# Reading the interface of a minibinder for a (2Fe-2S)-binding protein

The target was a (2Fe-2S)-binding protein from Schleiferiaceae, or possibly one domain of it: MPILEFKGKTLVITTDKPLRNQLIEAGLSPHNGQSQWLNCKGLGTCGTCCIRIDSALCSEPTPLEKWRLNFPPFKNGLKKGLRLACQTHLLDDGKAEKGRGFWGEEFD

The starting design was a 90-residue minibinder: HNVFELIKKRLKEFPGFDDDTLDYVVDSFKKFLKENNLDPDKPKVKRMIIYFFVHGAIALEEEKGKKFSEEEMKALKKIRDELLKEMEQQ

Here is the predicted structure of the unmutated complex.
């Protein structure tokens, strides 16, 4: 089971489930601010579960994820290293980052 | 009434969505659904569409520099919930 570093903490991730719910259950929600309440609950269309992670450590992007990451606030989100935590399985040890903003799309 | 027509009716008053923008995004979403064999009459697909457009309204306004207040976010949540309820009654 891979080990993920996120928000300064480490946790054990199961590969057969998406990241989003595992992060929420560990108290490390991938949603910022008001998006903790105003989100699609893992349907893949709101974008607020967005994280930055090396895609080589993850499952192939879903068709929905590829399509969604090309609409605002994302611009070529996959090329910027962005993934939707509700659409993504972690397959290897890694580190993910949550950006600033309602979606978490802004990085330094 | 289909989900896209209800969305156009409810969201055209948001500043980020003019008629041309709504039509473009609706057509793009319809193409995506067709290419992936997703039925817009299915409840899950209707929810996917509603969440996409509600959050799209927020994103378009934030690109113009708007910061949504707690009250405005509550209003968007209410619109979302009304759209979901309306679609379930069809």
């Amino acid at each position: 089971m891979p080990i993920l570093e996120f928000k300064g903490k480490t946790l054990v991730i199961t590969t057969d489930k998406p990241l989003r719910n595992q992060l929420i259950e560990a108290g490390l929600s991938p949603h910022n601010g008001q998006s903790q309440w105003l989100n699609c609950k893992g349907l893949g269309t709101c974008g607020t579960c967005c994280i930055r992670i090396d895609s080589a450590l993850c499952s192939e992007p879903t068709p929905l994820e590829k399509w969604r990451l090309n609409f605002p606030p994302f611009k070529n989100g996959l090329k910027k290293g962005l993934r939707l935590a509700c659409q993504t399985h972690l397959l290897d040890d890694g580190k993910a980052e949550k950006g600033r903003g309602f979606w978490g799309e802004e990085f330094d | 009434h289909n989900v896209f027509e209800l969305i156009k009716k409810r969201l055209k008053e948001f500043p980020g969505f003019d008629d041309d923008t709504l039509d473009y995004v609706v057509d793009s979403f319809k193409k995506f659904l067709k290419e992936n064999n997703l039925d817009p009459d299915k409840p899950k697909v209707k929810r996917m569409i509603i969440y996409f457009f509600v959050h799209g309204a927020i994103a378009l306004e934030e690109e113009k520099g708007k910061k949504f207040s707690e009250e405005e976010m509550k209003a968007l949540k209410k619109i979302r919930d009304e759209l979901l309820k309306e679609m379930e009654q069809q």

The site combined helical and loop residues of the target. Its helices contributed Q34, W37, P63, L64, W67 and R68, while its loops contributed L38, N39, C40, L43, T45, C46, T48, F71, P72, P73, F102 and W103. The binder faced this largely nonpolar surface with helices 2, 3 and 4.

All structures and binding effects described here were computed rather than measured. Each variant was made from, and compared with, the best design so far, called the incumbent. Mutations always refer to the binder.

## 1. F32I

The F32I variant was predicted to be a greatly impaired binder. In helix 2, F32 had rested against target P63, L64 and W67, whereas the variant could not be placed reliably. Isoleucine kept the hydrophobicity, so the loss of the broad, flat ring was a likely cause.

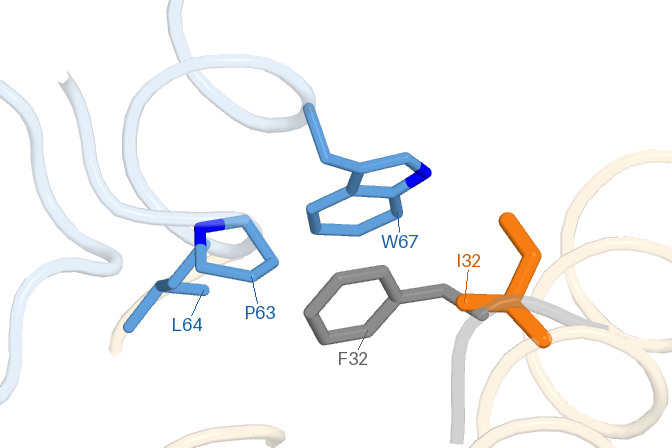
F32I overlaid on the incumbent's pose near P63, L64 and W67, with the old side chain gray, the new one orange and target residues blue. Only one of the repeated predictions is pictured each time, with dashes for its possible hydrogen bonds; the text goes by what most predictions agree on, which may be fewer bonds.

## 2. F32N

The F32N complex was predicted to bind far less tightly than the incumbent. No dependable binding geometry emerged. A small polar amide was presumably a poor cover for the nonpolar patch of target P63, L64 and W67.

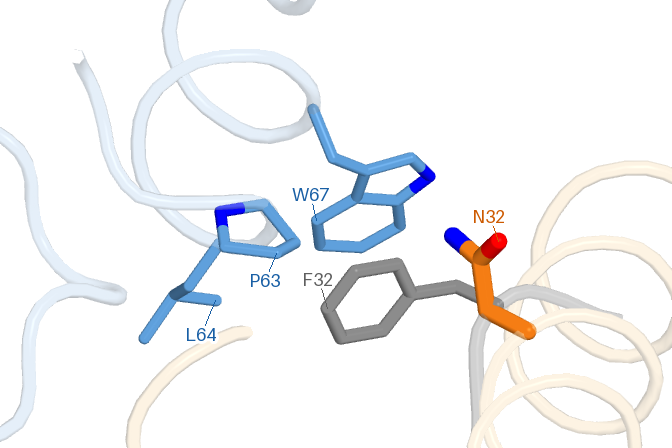
F32N superimposed on the incumbent's pose beside target P63, L64 and W67.

## 3. M48L

After M48L, the modelled interface was much less stable. M48, in helix 3, had lain against target L43, T45 and L64, with a main-chain hydrogen bond to T45. The leucine variant's position was uncertain. Methionine's slender, flexible chain may have fitted where a branched one could not.

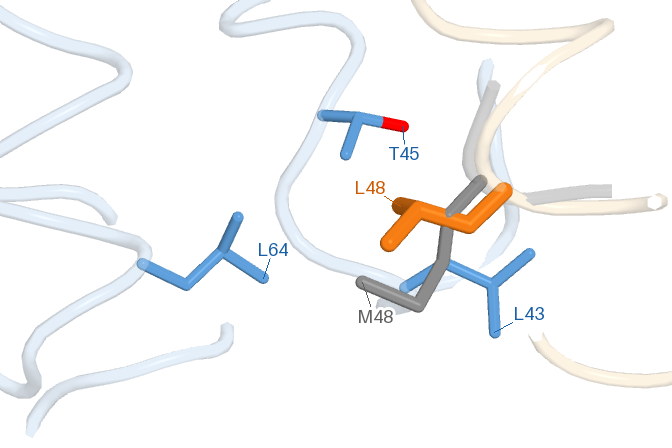
M48L overlaid on the incumbent's pose near target L43, T45 and L64.

## 4. M48S and F52W

For M48S with F52W, the verdict was a large predicted impairment. F52, a turn along helix 3 from M48, had touched target T45, W67, R68 and F71. The variant lacked a trustworthy pose. Serine could have left a cavity and tryptophan could have crowded its neighbours, but their effects were not separable.

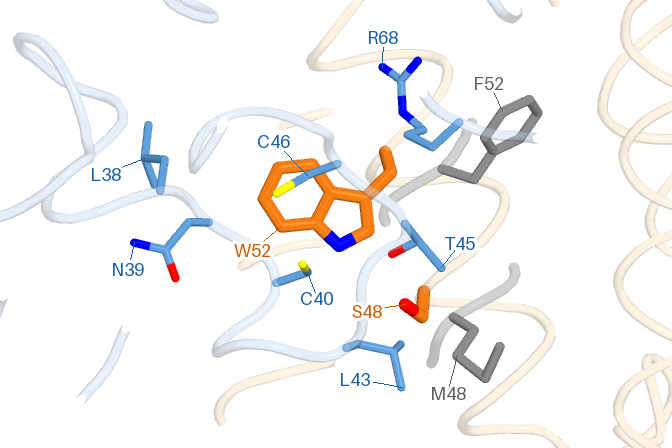
F52W and M48S with target L38, N39, C40, L43, T45, C46 and R68.

## 5. M48Y and F52E

The complex carrying M48Y and F52E was expected to bind far more weakly than the incumbent. Its arrangement remained unresolved. Tyrosine put a rigid ring in methionine's place, and glutamate brought charge toward target W67 and F71. Either might have been costly, even with target R68 nearby as a possible partner for the acid.

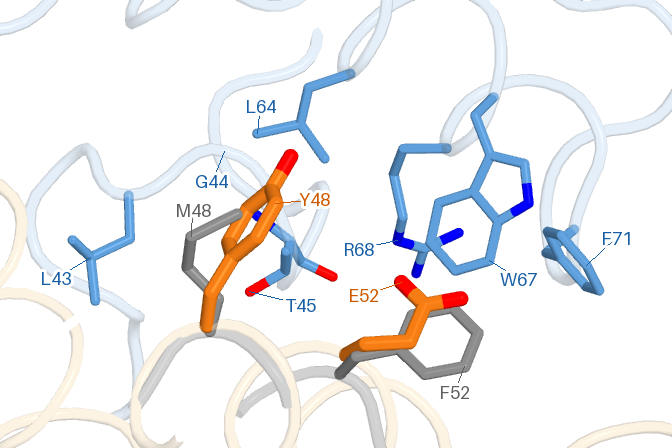
F52E and M48Y laid onto the incumbent's pose near target L43, T45, L64, W67, R68 and F71.

## 6. F52V

F52V left the predicted interface far less stable. With no convincing placement of the variant, its contacts were unknown. Valine was probably too short to span target T45, W67, R68 and F71 as phenylalanine had. This time the loss could be assigned to position 52 alone.

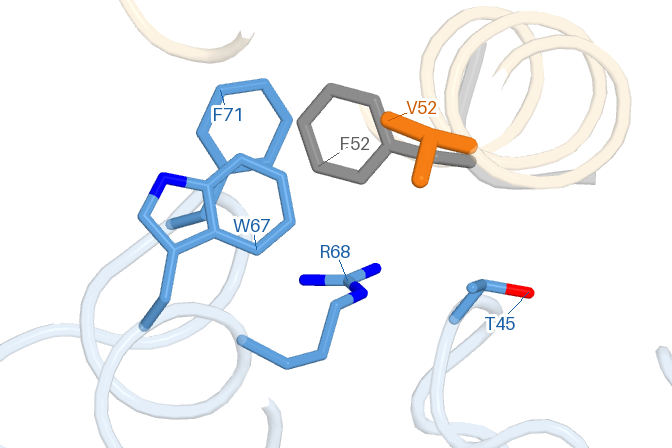
F52V with target T45, W67, R68 and F71.

## 7. M48K and I58L

The variant with M48K and I58L was computed to be an impaired binder. It had no reliable pose. Lysine resembled methionine in shape but brought charge toward target L43 and L64. I58, also in helix 3, had only grazed target W103, making M48K the likelier cause, though neither mutation was isolated.

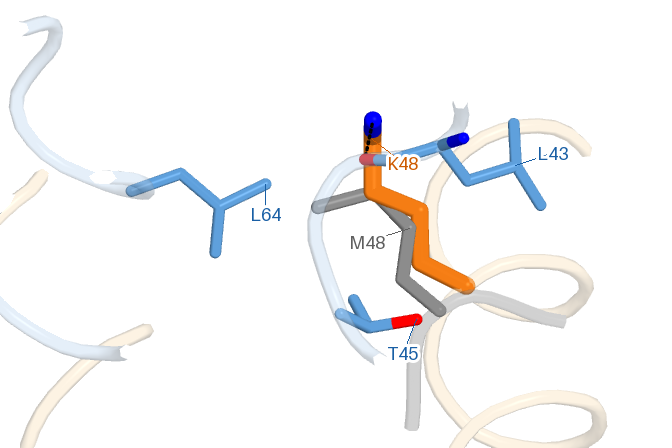
M48K with target L43, T45 and L64.

## 8. F29M and L60A

With F29M and L60A, the complex was predicted to bind much less tightly. F29 in helix 2 had met target W67, and L60 in helix 3 had met target P72. The variant could not be positioned with confidence. Losing a ring, shortening a hydrophobic side chain, or both could have been responsible.

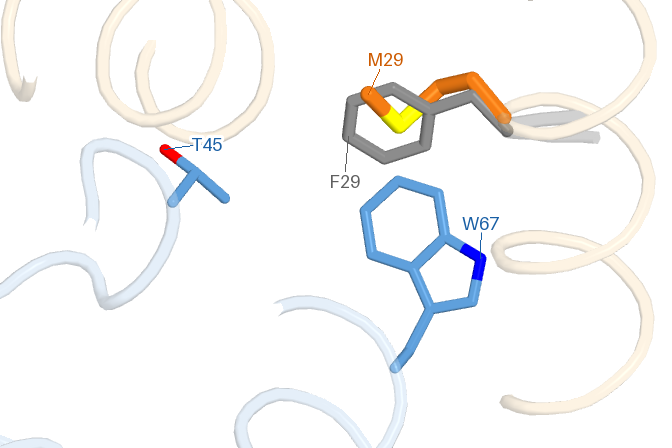
F29M overlaid on the incumbent's pose near target T45 and W67.

## 9. F32M

The modelled interface after F32M was far less stable. Again no credible pose emerged. Even a long, adaptable hydrophobe did not replace phenylalanine against target P63, L64 and W67, which strengthened the inference that the ring's shape mattered.

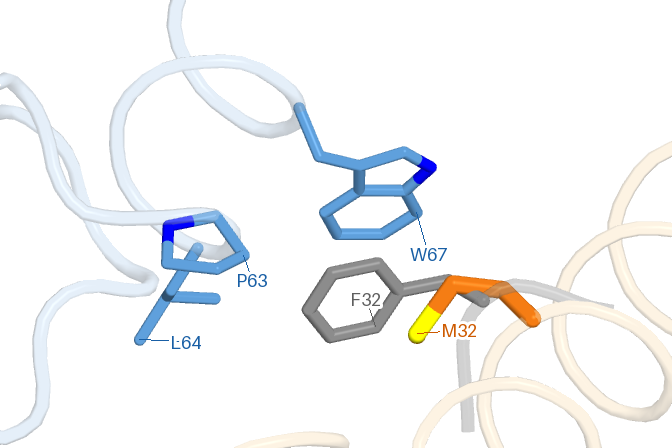
F32M laid onto the incumbent's pose beside target P63, L64 and W67.

## 10. L60V and E86I

L60V with E86I gave a greatly improved binder in the predictions and became the incumbent. Where L60 had touched target P72, V60 also met F71. Position 86, in helix 4, made no persistent target contact before or after.

Elsewhere, binder M73 gained contact with target Q34 and binder R80 hydrogen-bonded to the backbone of target N39, while binder A59 lost target P73. The compact valine may have let the helices settle differently, but an indirect contribution from I86 could not be excluded.

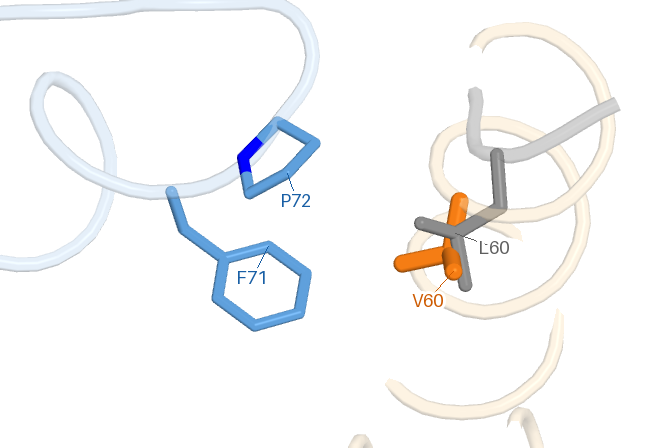
L60V with target F71 and P72.

## 11. F32L and H55I

The complex with F32L and H55I was predicted to bind far less tightly than the new incumbent. H55, in helix 3, had hydrogen-bonded to the backbone of target L38 while touching L38, N39, C46 and F102. Isoleucine's side chain could not form that bond, and leucine removed the ring beside target L64 and W67. The pose was uncertain, and either change could have contributed.

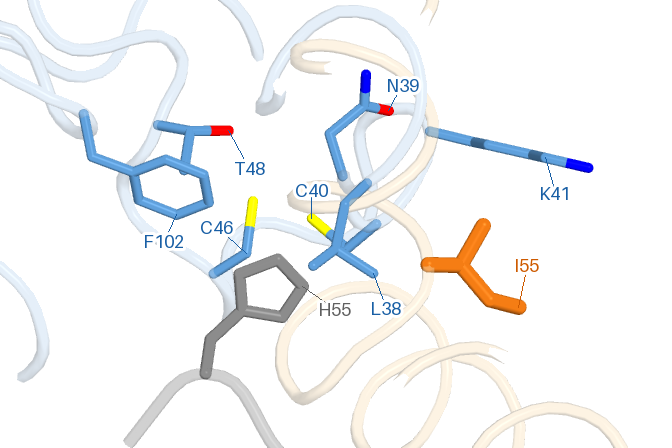
H55I overlaid on the incumbent's pose near target L38, N39, C40, C46 and F102.

## 12. K44I

After K44I, the computed interface was much less stable. K44, in helix 3, had leaned on target L43, presumably through its hydrocarbon stem. Isoleucine might seem a natural partner for leucine, yet the variant found no dependable placement. The old contact did not explain so large a loss.

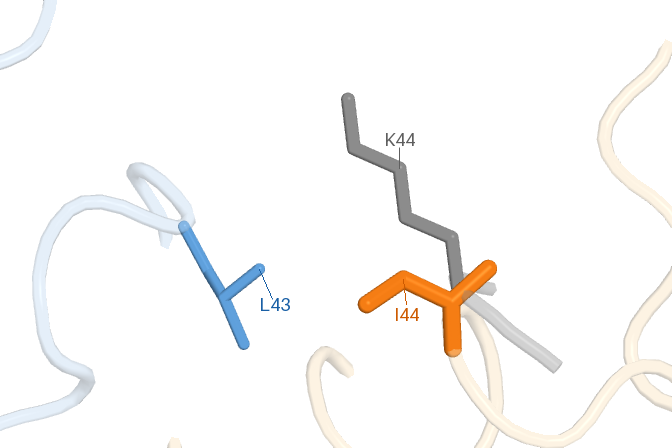
K44I with target L43.

## 13. Y24N and F32M

The verdict on Y24N with F32M was a severely impaired binder, as modelled. Helix 2 lost the rings that had met target F71, through Y24, and target L64 and W67, through F32. The binding geometry was unresolved. Since F32M alone had fared very poorly on the starting design, little could be inferred about Y24N.

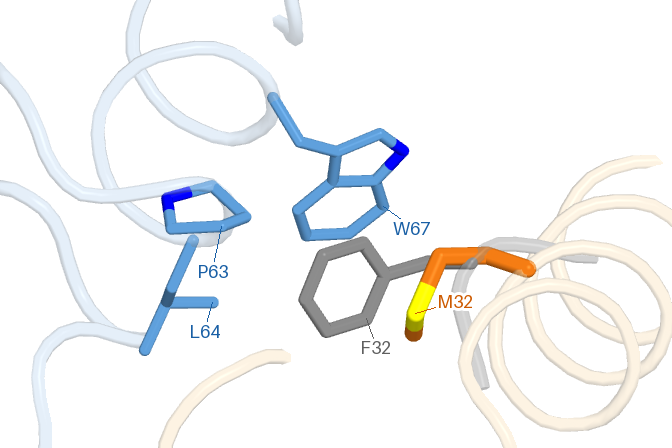
F32M superimposed on the incumbent's pose near target P63, L64 and W67.

## 14. H1Q and E62R

The complex with H1Q and E62R was predicted to bind far more tightly, and this variant became the incumbent, retaining V60 and I86. Neither residue at position 1, in the terminal loop, engaged the target consistently. In helix 3, R62 touched target W103, as E62 had.

Arginine can form a cation–π interaction with tryptophan, which offered a possible explanation, although E62R was not tested alone. The gain came despite lost contacts between binder K44 and target L43, and between binder M73 and target L38.

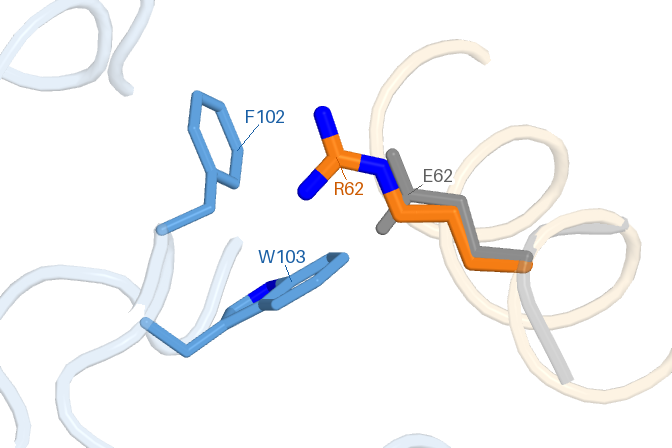
E62R with target F102 and W103.

## 15. E70Q

The predicted interface after E70Q was about as stable as before, so the incumbent stayed. Glutamate and glutamine at this helix 4 position both merely brushed target Q34. Removing the negative charge apparently mattered little at such a marginal contact.

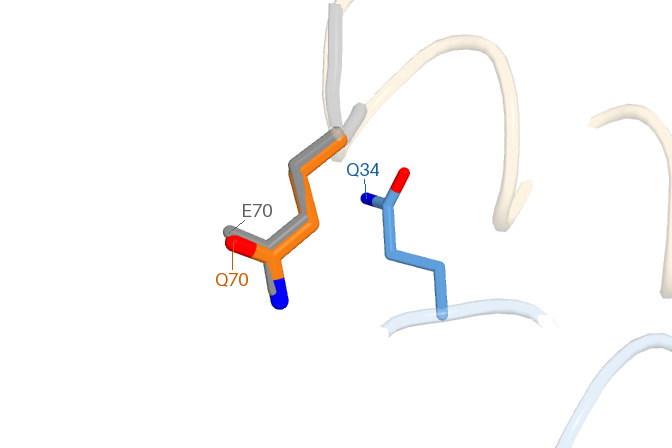
E70Q with target Q34.

## 16. V25L and F32V

The variant with V25L and F32V was computed to be a much poorer binder. V25, in helix 2, had only skimmed target F71, whereas F32 had covered target P63, L64 and W67. No reliable pose remained. Losing the ring fitted the earlier results at position 32, though V25L might have added to the cost.

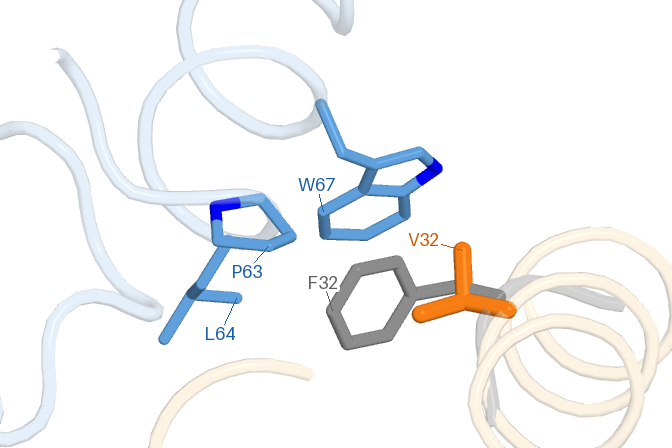
F32V overlaid on the incumbent's pose beside target P63, L64 and W67.

## 17. E63T and E70K

With E63T and E70K, the complex was expected to bind less tightly than the incumbent. In helix 3, E63 had rested on target P72, but the shorter threonine only grazed P72 and P73. K70 made glancing contact with target Q34 and W37, where glutamate had brushed Q34. Looser packing at the proline or the charge reversal could have caused the decline.

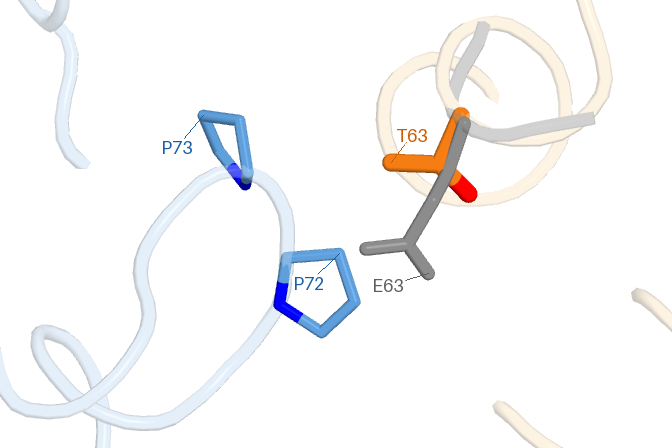
E63T with target P72 and P73.

## 18. Y51S

Y51S made the modelled interface more stable, and it was added to the incumbent. Y51, in helix 3, had spread across target N39, C40, K41 and L43. Serine kept contact with C40 and formed a new hydrogen bond to target T45. A small hydroxyl side chain close to this loop apparently served better than a bulky ring, despite covering less surface.

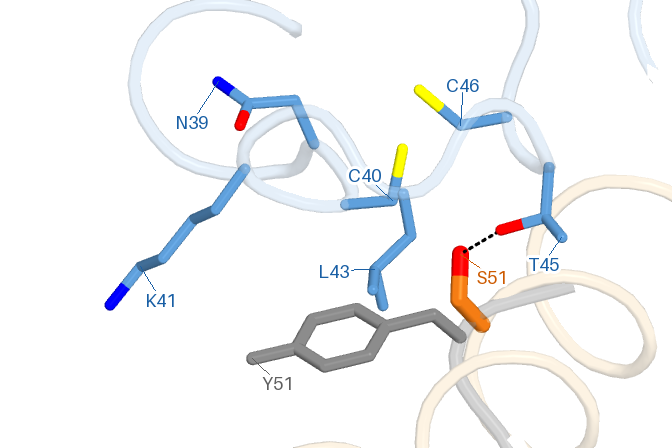
Y51S with target N39, C40, K41, L43, T45 and C46.

## 19. F32L and I58M

The variant with F32L and I58M was a predicted impaired binder and was not kept. L32 still met target L64 and W67 but lost P63. M58 reached target F102 as well as W103, and binder M73 gained target W37 and L38. These additions did not yield a net benefit. Incomplete coverage at position 32 was a plausible cause, although the mutations were not separated.

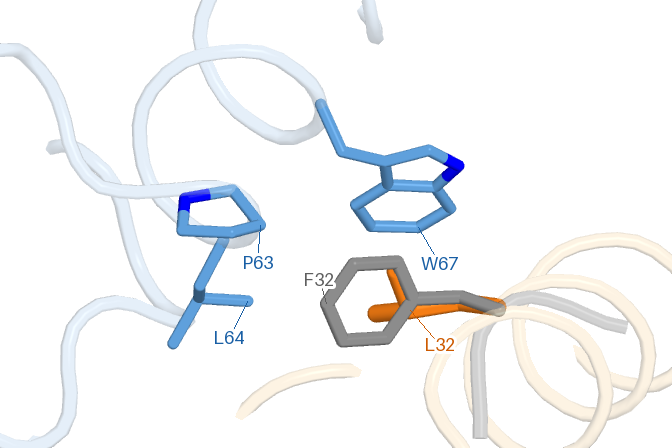
F32L with target P63, L64 and W67.

## What this target wants from a binder

The best design came from variant 18 and carried H1Q, Y51S, L60V, E62R and E86I: QNVFELIKKRLKEFPGFDDDTLDYVVDSFKKFLKENNLDPDKPKVKRMIISFFVHGAIAVEREKGKKFSEEEMKALKKIRDELLKIMEQQ

It was predicted to bind far better than the starting design, and its interface was modelled with confidence.

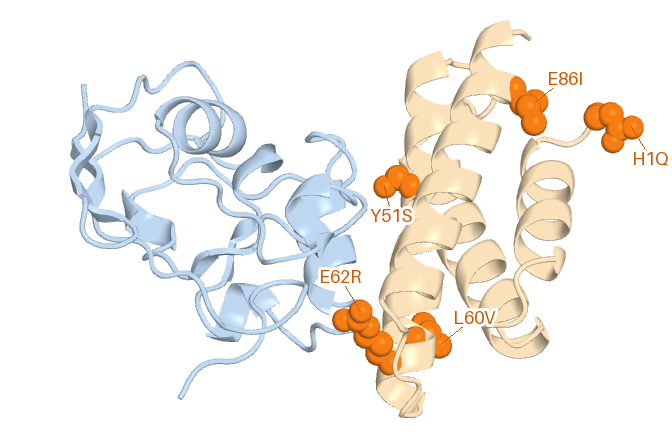
The final complex, with the target pale blue, the binder pale orange and side chains that differ from the start as orange spheres.

The predictions favored a precisely shaped hydrophobic core. Binder F32 covered target P63, L64 and W67, binder M48 lay against target L43, T45 and L64, and binder F52 spanned target T45, W67, R68 and F71. Every variant that altered these positions ranked lower. K44, beside target L43, was also worth retaining, for unclear reasons.

Along the target's loops, the predictions favored polar groups placed for hydrogen bonds: binder S51 with target T45, and binder H55 and R80 with the backbones of target L38 and N39. Only the serine's benefit was isolated. Compact V60 against target F71 and P72, and cationic R62 against target F102 and W103, each arrived with a second mutation in a large predicted gain. Binder Y24, F29 and E63 were reasonable to keep, on evidence from paired mutations only, while position 70 tolerated glutamine.

The predictions argued against exchanging the phenylalanines at 32 and 52 for aliphatic or polar residues, replacing M48 even with leucine, or assuming that a larger contact area meant tighter binding.